Interviewer: The target is the AP complex subunit sigma from Sesamum radiatum: MIRGVIIMNDQGKPRLIRFYEFQFYAVELRMSVILLKWIRFLGRAMIINLQDVRLVYKTFATLYFVFIFDKSENELAMLDLMQVFVETLDKCFSNVCELDIVFNFNKVHTILDEMILGGQVLETSCSEVVMAVEDISK

The starting minibinder is: RGELLNLYRALRARGKSAREVMFHIGDLALTELFRAMADGSASPRQLENALRTAEGVADVIDRFRKNADDPSLDEKHLNELEAVVVQAARND

Modelled complex:
């Protein structure tokens, strides 16, 4: 299952954090900074394998997008899903930037909810997600 | 129980490079943080200790990365890492 989704800037400040089974209170900034430093250390890999979980990350528009998932998920499928998430944001906000995420956090969460529910993948089609989100906002 | 300190000492005794030591200590520290976050019975103190340790390890790794072109600094960063894992063992 997917355990978490993080969007953070190049200073490690979180712009979106969603956890799906972690007990987590008031530590989002500390976690984002830890993960950014780890990602920068590894530098070459878009996939990070830990003992119990795996991470995929992608940079786009000066943002770091991170999916945290367990070994039941396929790494390449998670990279594809992340690409769909980035493309959906880019279509919804017309060249998405950090400020779009900050000022429209509800819509970003809505987009994420159309793709992932309770850590389970619901939708993998960018066009279907965009249509569903546009229907909600009408 | 000081598993990070034990791993650090084993890696150093086997002559592993500074990057290899940083990688394996970072891997275990982050793994233990995710386990503490997933453990419904973890106390606030246990979670805070796992966070502090992961932060300290990440800070050393980041300084090591920024200075990776100067191997003469490797022993300094390894000593900094040792201090973090020693403190983690004391907090257990």
């Amino acid at each position: 299952m997917i355990r978490g989704v993080i969007i953070m800037n190049d200073q490690g400040k979180p712009r979106l954090i969603r956890f799906y089974e972690f007990q987590f209170y008031a530590v989002e900034l500390r976690m984002s900074v830890i993960l950014l430093k780890w990602i920068r250390f590894l530098g070459r890999a878009m996939i990070i394998n830990l003992q119990d979980v795996r991470l995929v990350y992608k940079t786009f528009a000066t943002l770091y997008f991170v999916f945290i998932f367990d070994k039941s998920e396929n790494e390449l499928a998670m990279l594809d899903l992340m690409q769909v998430f980035v493309e959906t944001l880019d279509k919804c906000f017309s060249n998405v930037c950090e400020l779009d995420i900050v000022f429209n956090f509800n819509k970003v969460h809505t987009i994420l909810d159309e793709m992932i529910l309770g850590g389970q993948v619901l939708e993998t089609s960018c066009s279907e997600v965009v249509m569903a989100v546009e229907d909600i906002s009408k | 129980r000081g598993e990070l300190l034990n791993l650090y000492r084993a890696l150093r005794a086997r002559g592993k490079s500074a990057r290899e030591v940083m990688f394996h200590i970072g891997d275990l520290a982050l793994t233990e943080l995710f386990r503490a976050m997933a453990d419904g019975s973890a106390s606030p103190r246990q979670l805070e200790n796992a966070l502090r340790t992961a932060e300290g390890v990440a800070d050393v790794i980041d300084r090591f990365r920024k200075n990776a072109d100067d191997p003469s600094l490797d022993e300094k960063h390894l000593n900094e890492l040792e201090a973090v894992v020693v403190q983690a063992a004391r907090n257990d």

Designer: Every structure here is a model, so each effect on binding is a prediction rather than a measurement.

Interviewer: The first round makes L30H/L51K in the binder. What happens?

Designer: The design is predicted to bind much more weakly, and the starting sequence stays as the template. Binder Leu30 lay against target Leu35, Trp38 and Leu50, and binder Leu51 against target Val27 and Arg30. The mutant cannot be placed reliably, so its contacts are unknown. Polar groups probably suit these greasy spots poorly, though either mutation could be responsible.

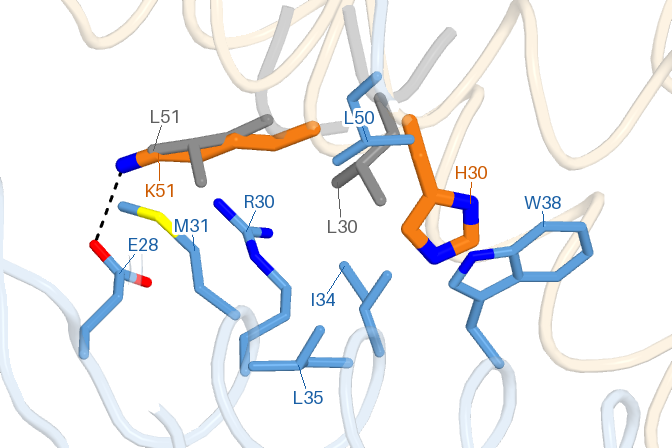
L30H/L51K near target Arg30, Leu35, Trp38 and Leu50, with old side chains in gray, new ones in orange and target residues in blue. In every panel, a dashed line is a polar contact in that particular model; the text follows the consensus of the predictions, so the two can differ.

Interviewer: What about M22W/D59F?

Designer: Predicted affinity falls sharply, so both are dropped. Binder Met22 touched target Phe41, and binder Asp59 formed a salt bridge with target Lys37. Again no trustworthy arrangement emerges. Phenylalanine cannot keep that bridge and tryptophan may be too bulky, but the effects can't be separated.

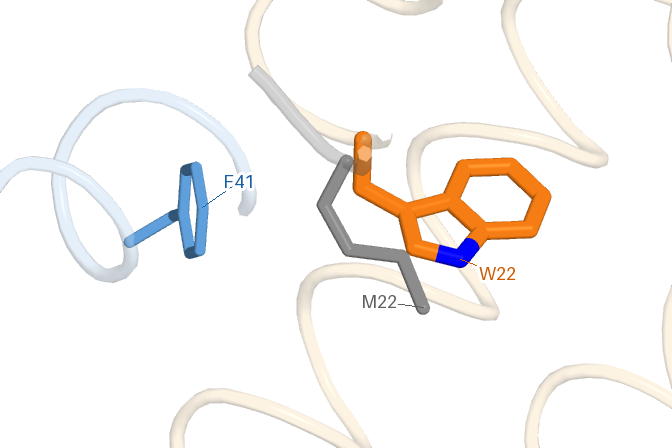
M22W beside target Phe41.

Interviewer: And T31R/E55Q?

Designer: Predicted binding is about the same, and the template stays. Binder Thr31 touched target Gln51; arginine adds a hydrogen bond to it and reaches target Leu50. Binder Gln55 still rests on target Arg30 and Ile34 but loses the glutamate's salt bridge to Arg30. Gain and loss may cancel, or neither may matter much.

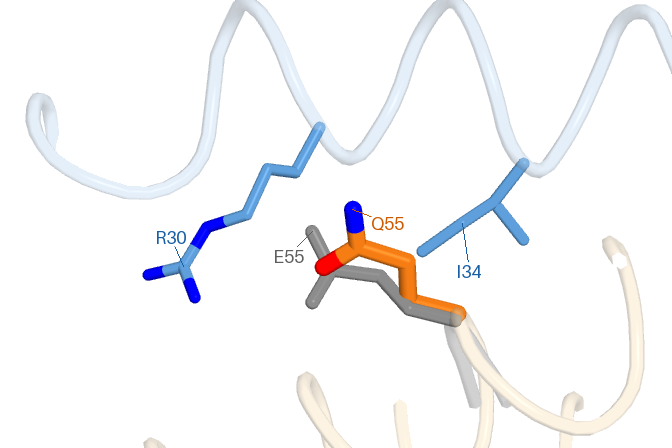
E55Q with target Arg30 and Ile34.

Interviewer: How does R19K/L28V fare?

Designer: There is no real change in predicted affinity, so neither is kept. Binder Lys19 still leans on target Phe41, without the arginine's hydrogen bond to its backbone, and binder Met22 slips off that residue. Binder position 28 only grazes target Gln51, as leucine or valine. The lost contacts seem dispensable.

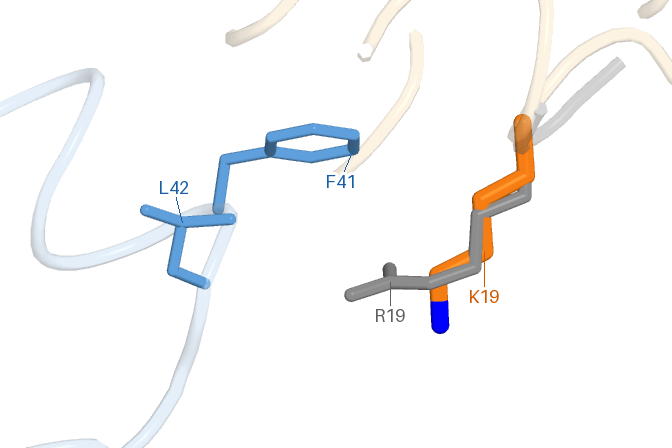
R19K near target Phe41 and Leu42.

Interviewer: What does A38D do?

Designer: It leaves predicted binding about level and is not adopted. Binder Ala38 sat against target Phe22. Aspartate gives that up for a salt bridge with target Arg3, but also lies near the negative target Glu21, and binder Phe34 loses touch with Phe22. These costs may offset the new attraction.

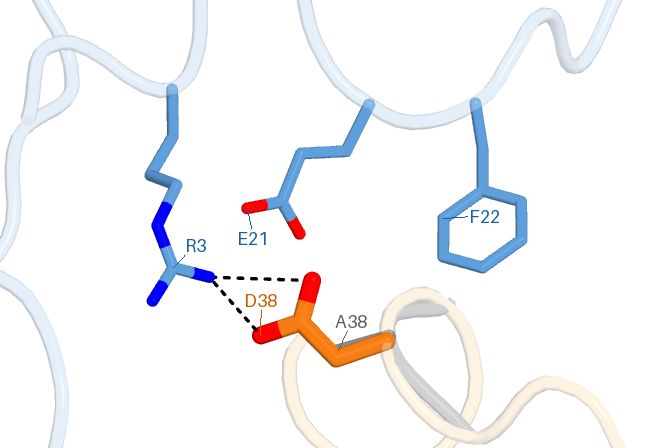
A38D among target Arg3, Glu21 and Phe22.

Interviewer: Next comes R19F/F34V.

Designer: That design is predicted to bind more weakly, and the template holds. Binder Phe34 reached into a hydrophobic cluster of target Phe22, Met31, Leu50, Val53 and Ile68, whereas valine reaches only Val53. Binder Phe19 keeps contact with target Phe41 but lacks the backbone hydrogen bond. Since lysine lost that bond at no evident cost, I suspect the underfilled pocket, though the pair doesn't prove it.

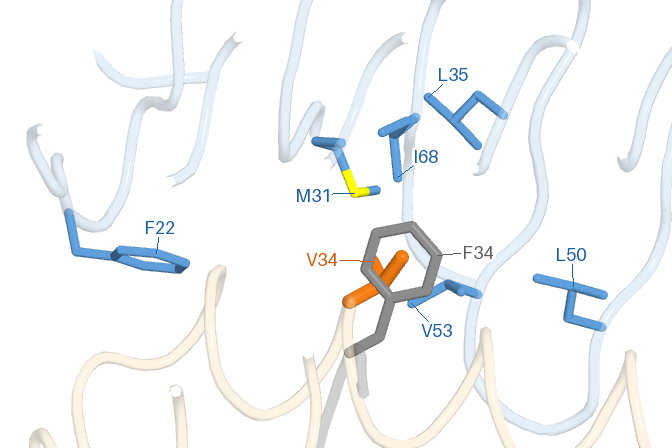
F34V with target Phe22, Met31, Leu35, Leu50, Val53 and Ile68.

Interviewer: Suppose the charge at binder position 19 is reversed, with R19E?

Designer: Predicted affinity hardly moves, so the template keeps its arginine. Glutamate also lies against target Phe41 without the hydrogen bond. This position apparently needs no particular charge.

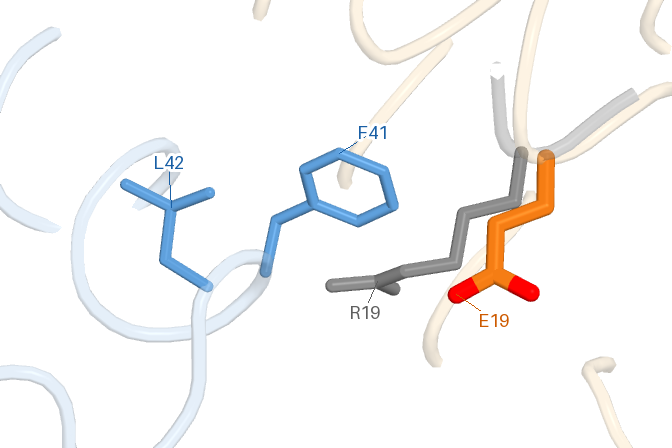
R19E next to target Phe41 and Leu42.

Interviewer: And F23V?

Designer: It is predicted to bind more tightly and becomes the template. Binder Phe23 touched target Trp38, Phe41 and Leu42, while valine touches only Phe41. The contacts don't explain the gain. Perhaps the large ring crowded this aromatic patch, but that is a guess.

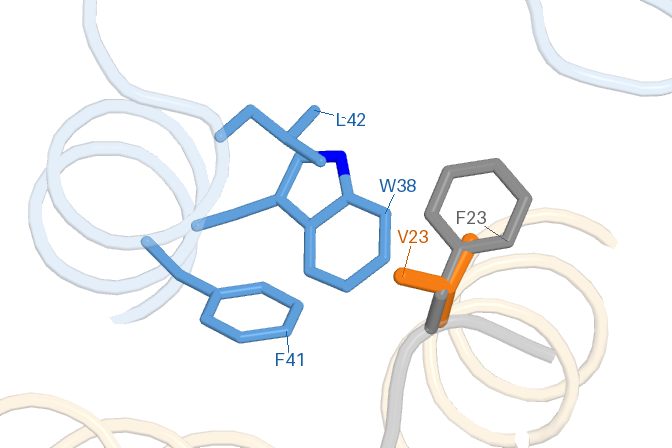
F23V facing target Trp38, Phe41 and Leu42.

Interviewer: On that template, what does E55R give?

Designer: Much the same predicted affinity, so it is set aside. Binder Arg55 keeps contact with target Ile34, loses the packing and salt bridge with target Arg30, and comes near the positive target Lys37. Meanwhile, binder Arg52 no longer sits close to Arg30, and the backbone of binder Ala42 gains a hydrogen bond to target Gln23. These shifts may compensate, or the bridge may be worth little.

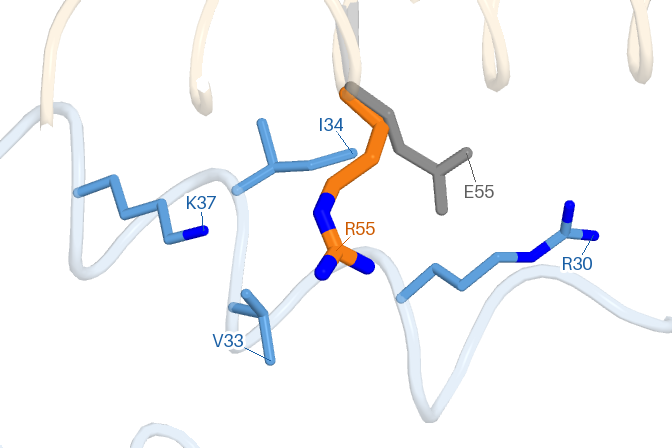
E55R with target Arg30, Val33, Ile34 and Lys37.

Interviewer: How about L30V/M37A?

Designer: Predicted affinity falls, and neither is carried forward. Binder Val30 retains the leucine's contacts with target Trp38 and Leu50. Binder Met37, however, nestled against target Phe19, Phe22 and Met31 and made a backbone-to-backbone hydrogen bond with target Gln23; alanine only skims that area. Losing the methionine is the likelier cause, although it isn't tested alone.

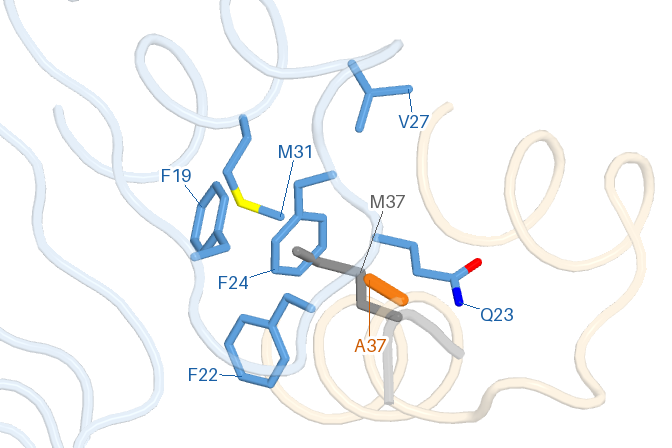
M37A near target Phe19, Phe22, Gln23, Phe24, Val27 and Met31.

Interviewer: What happens with L30E?

Designer: The binder is predicted to bind far more weakly, so it keeps Leu30. Glutamate touches the same target residues, Trp38 and Leu50, which suggests the trouble is chemical. Pressing a carboxylate against a nonpolar surface strips away its water without supplying an opposite charge. That would also fit the earlier result with histidine here.

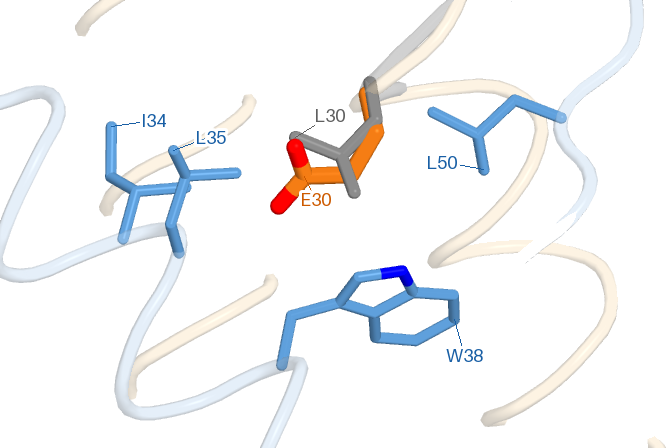
L30E with target Ile34, Leu35, Trp38 and Leu50.

Interviewer: And E48A/A54L?

Designer: Predicted affinity drops steeply, and the template is unchanged. Binder Ala48 loses the glutamate's salt bridge with target Arg30, while binder Leu54 meets target Ile34 just as alanine did. Further off, binder Met37 loses its hold on target Gln23 and Met31, and binder Arg35 stops packing against target Asp52. The larger leucine may pry the surfaces apart, but the missing bridge could matter too.

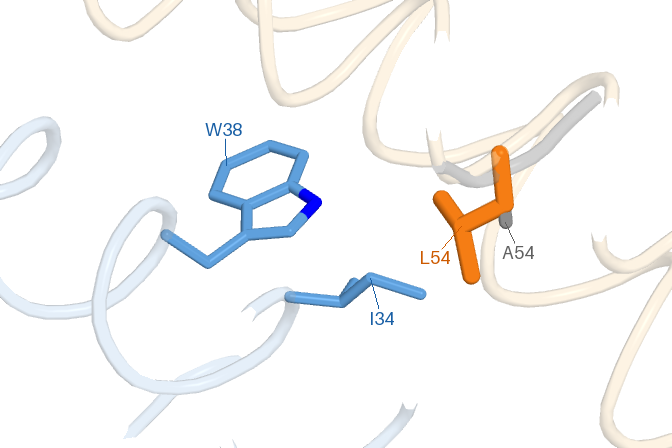
A54L beside target Ile34 and Trp38.

Interviewer: What comes of R52D/A58M?

Designer: Predicted affinity rises, and both mutations enter the template. Binder Arg52 sat near target Arg30, positive against positive; aspartate makes a salt bridge there instead. Binder Met58 keeps the alanine's contacts with target Ile34 and Lys37 and extends to Trp38. Binder Ala42 and Leu47 also pick up target Gln23 and Phe24, respectively. Better charge pairing and fuller packing are both plausible causes, and I can't divide the credit.

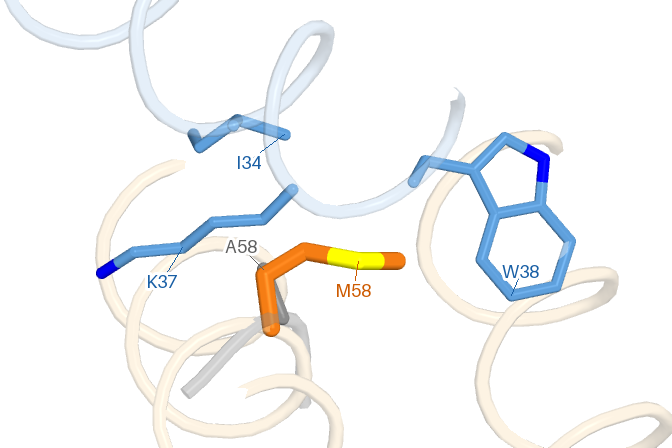
A58M against target Ile34, Lys37 and Trp38.

Interviewer: Does R65N change anything?

Designer: Predicted binding stays essentially where it was, so it isn't kept. Binder Arg65 lay against target Arg40 and Phe41, despite sharing a charge with Arg40. Asparagine still touches Phe41 and swaps the packing on Arg40 for a hydrogen bond to its backbone. That seems an even trade.

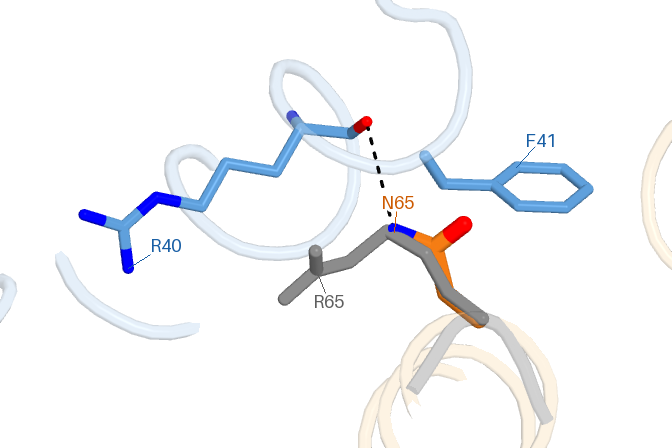
R65N with target Arg40 and Phe41.

Interviewer: And D27E/T31N?

Designer: This pair is predicted to bind more tightly and forms the new template. In the previous one, binder Asp27 and Thr31 only brushed the target. The longer Glu27 now rests on target Trp38 and Leu50, presumably through its methylene groups, while Asn31 lies against target Gln51 and hydrogen-bonds to its backbone. Together they seem to close up a loose edge, though neither is isolated.

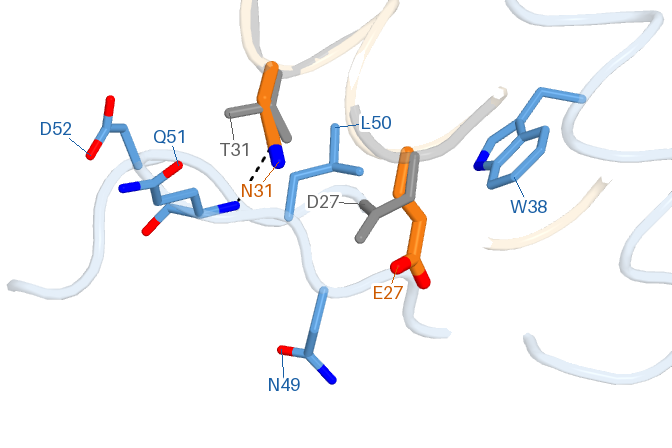
D27E/T31N along target Trp38, Asn49, Leu50, Gln51 and Asp52.

Interviewer: What about R1S/D74N?

Designer: Predicted affinity is more or less unchanged, and the template stands. Binder position 1 is in a loop and position 74 is in the fourth helix. Neither has a lasting contact with the target before or after, which fits the flat result.

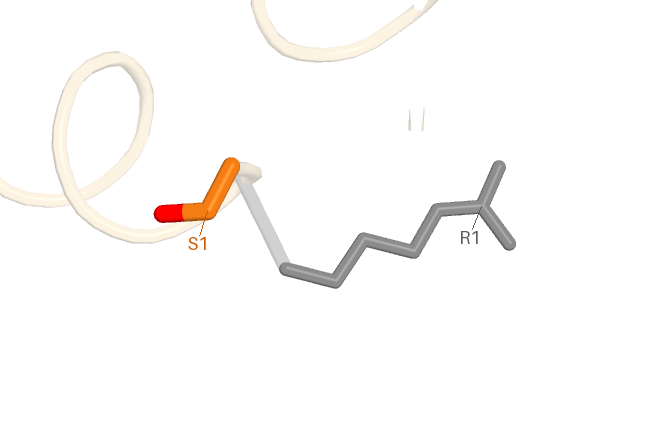
R1S, with no target residue close enough to be drawn.

Interviewer: How does A38D do on the current template?

Designer: Once more, predicted binding is about the same, so alanine stays. Binder Asp38 forms the salt bridge with target Arg3 and this time remains against target Phe22. But binder Arg35 loses its bridge to target Asp52, and binder Phe34 its contact with target Met31. The gain again seems to be offset nearby.

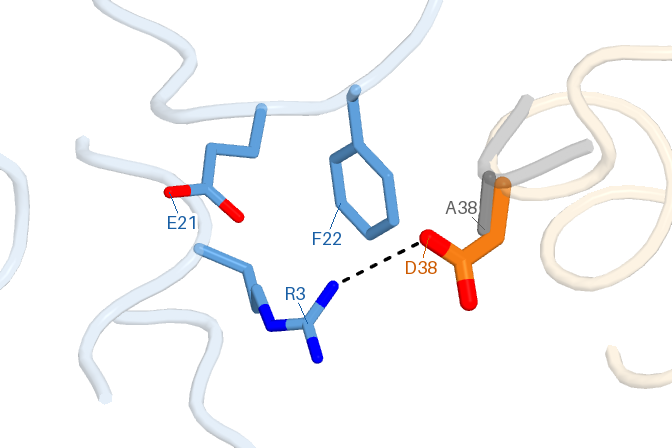
A38D on the later template, with target Arg3, Glu21 and Phe22.

Interviewer: Which design is best overall?

Designer: The one carrying F23V/D27E/T31N/R52D/A58M. Its modeled interface is confident, and it is predicted to bind much more tightly than the start. Its sequence is: RGELLNLYRALRARGKSAREVMVHIGELALNELFRAMADGSASPRQLENALDTAEGVMDVIDRFRKNADDPSLDEKHLNELEAVVVQAARND

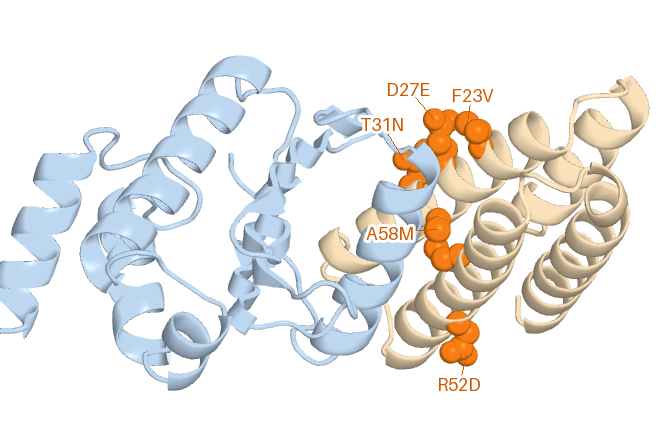
The whole final complex, with the target in pale blue, the binder in pale orange and the side chains that differ from the start as orange spheres.

Interviewer: So what does this target want from a binder?

Designer: The predictions favor a hydrophobic core on the binder's second helix: leucine at 30 against target Trp38 and Leu50, a large ring at 34 in the pocket around target Val53 and Ile68, and methionine at 37 beside target Phe19 and Phe22. On the same helix they prefer valine to phenylalanine at 23, and Glu27 paired with Asn31 at the edge.

On the third helix they favor acidic residues at 48 and 52 facing target Arg30, leucine at 51, a small residue at 54 and methionine at 58 reaching target Trp38. Binder positions 19, 38, 55 and 65 tolerate the changes tried, so adding or removing a polar bond need not shift predicted affinity.

The clearest thing to avoid is a negative charge at binder position 30. The predictions also argue against shrinking 34 or 37, enlarging 22 or 54, putting lysine at 51, or removing the acids at 48 and 59, though each of those warnings rests on paired mutations.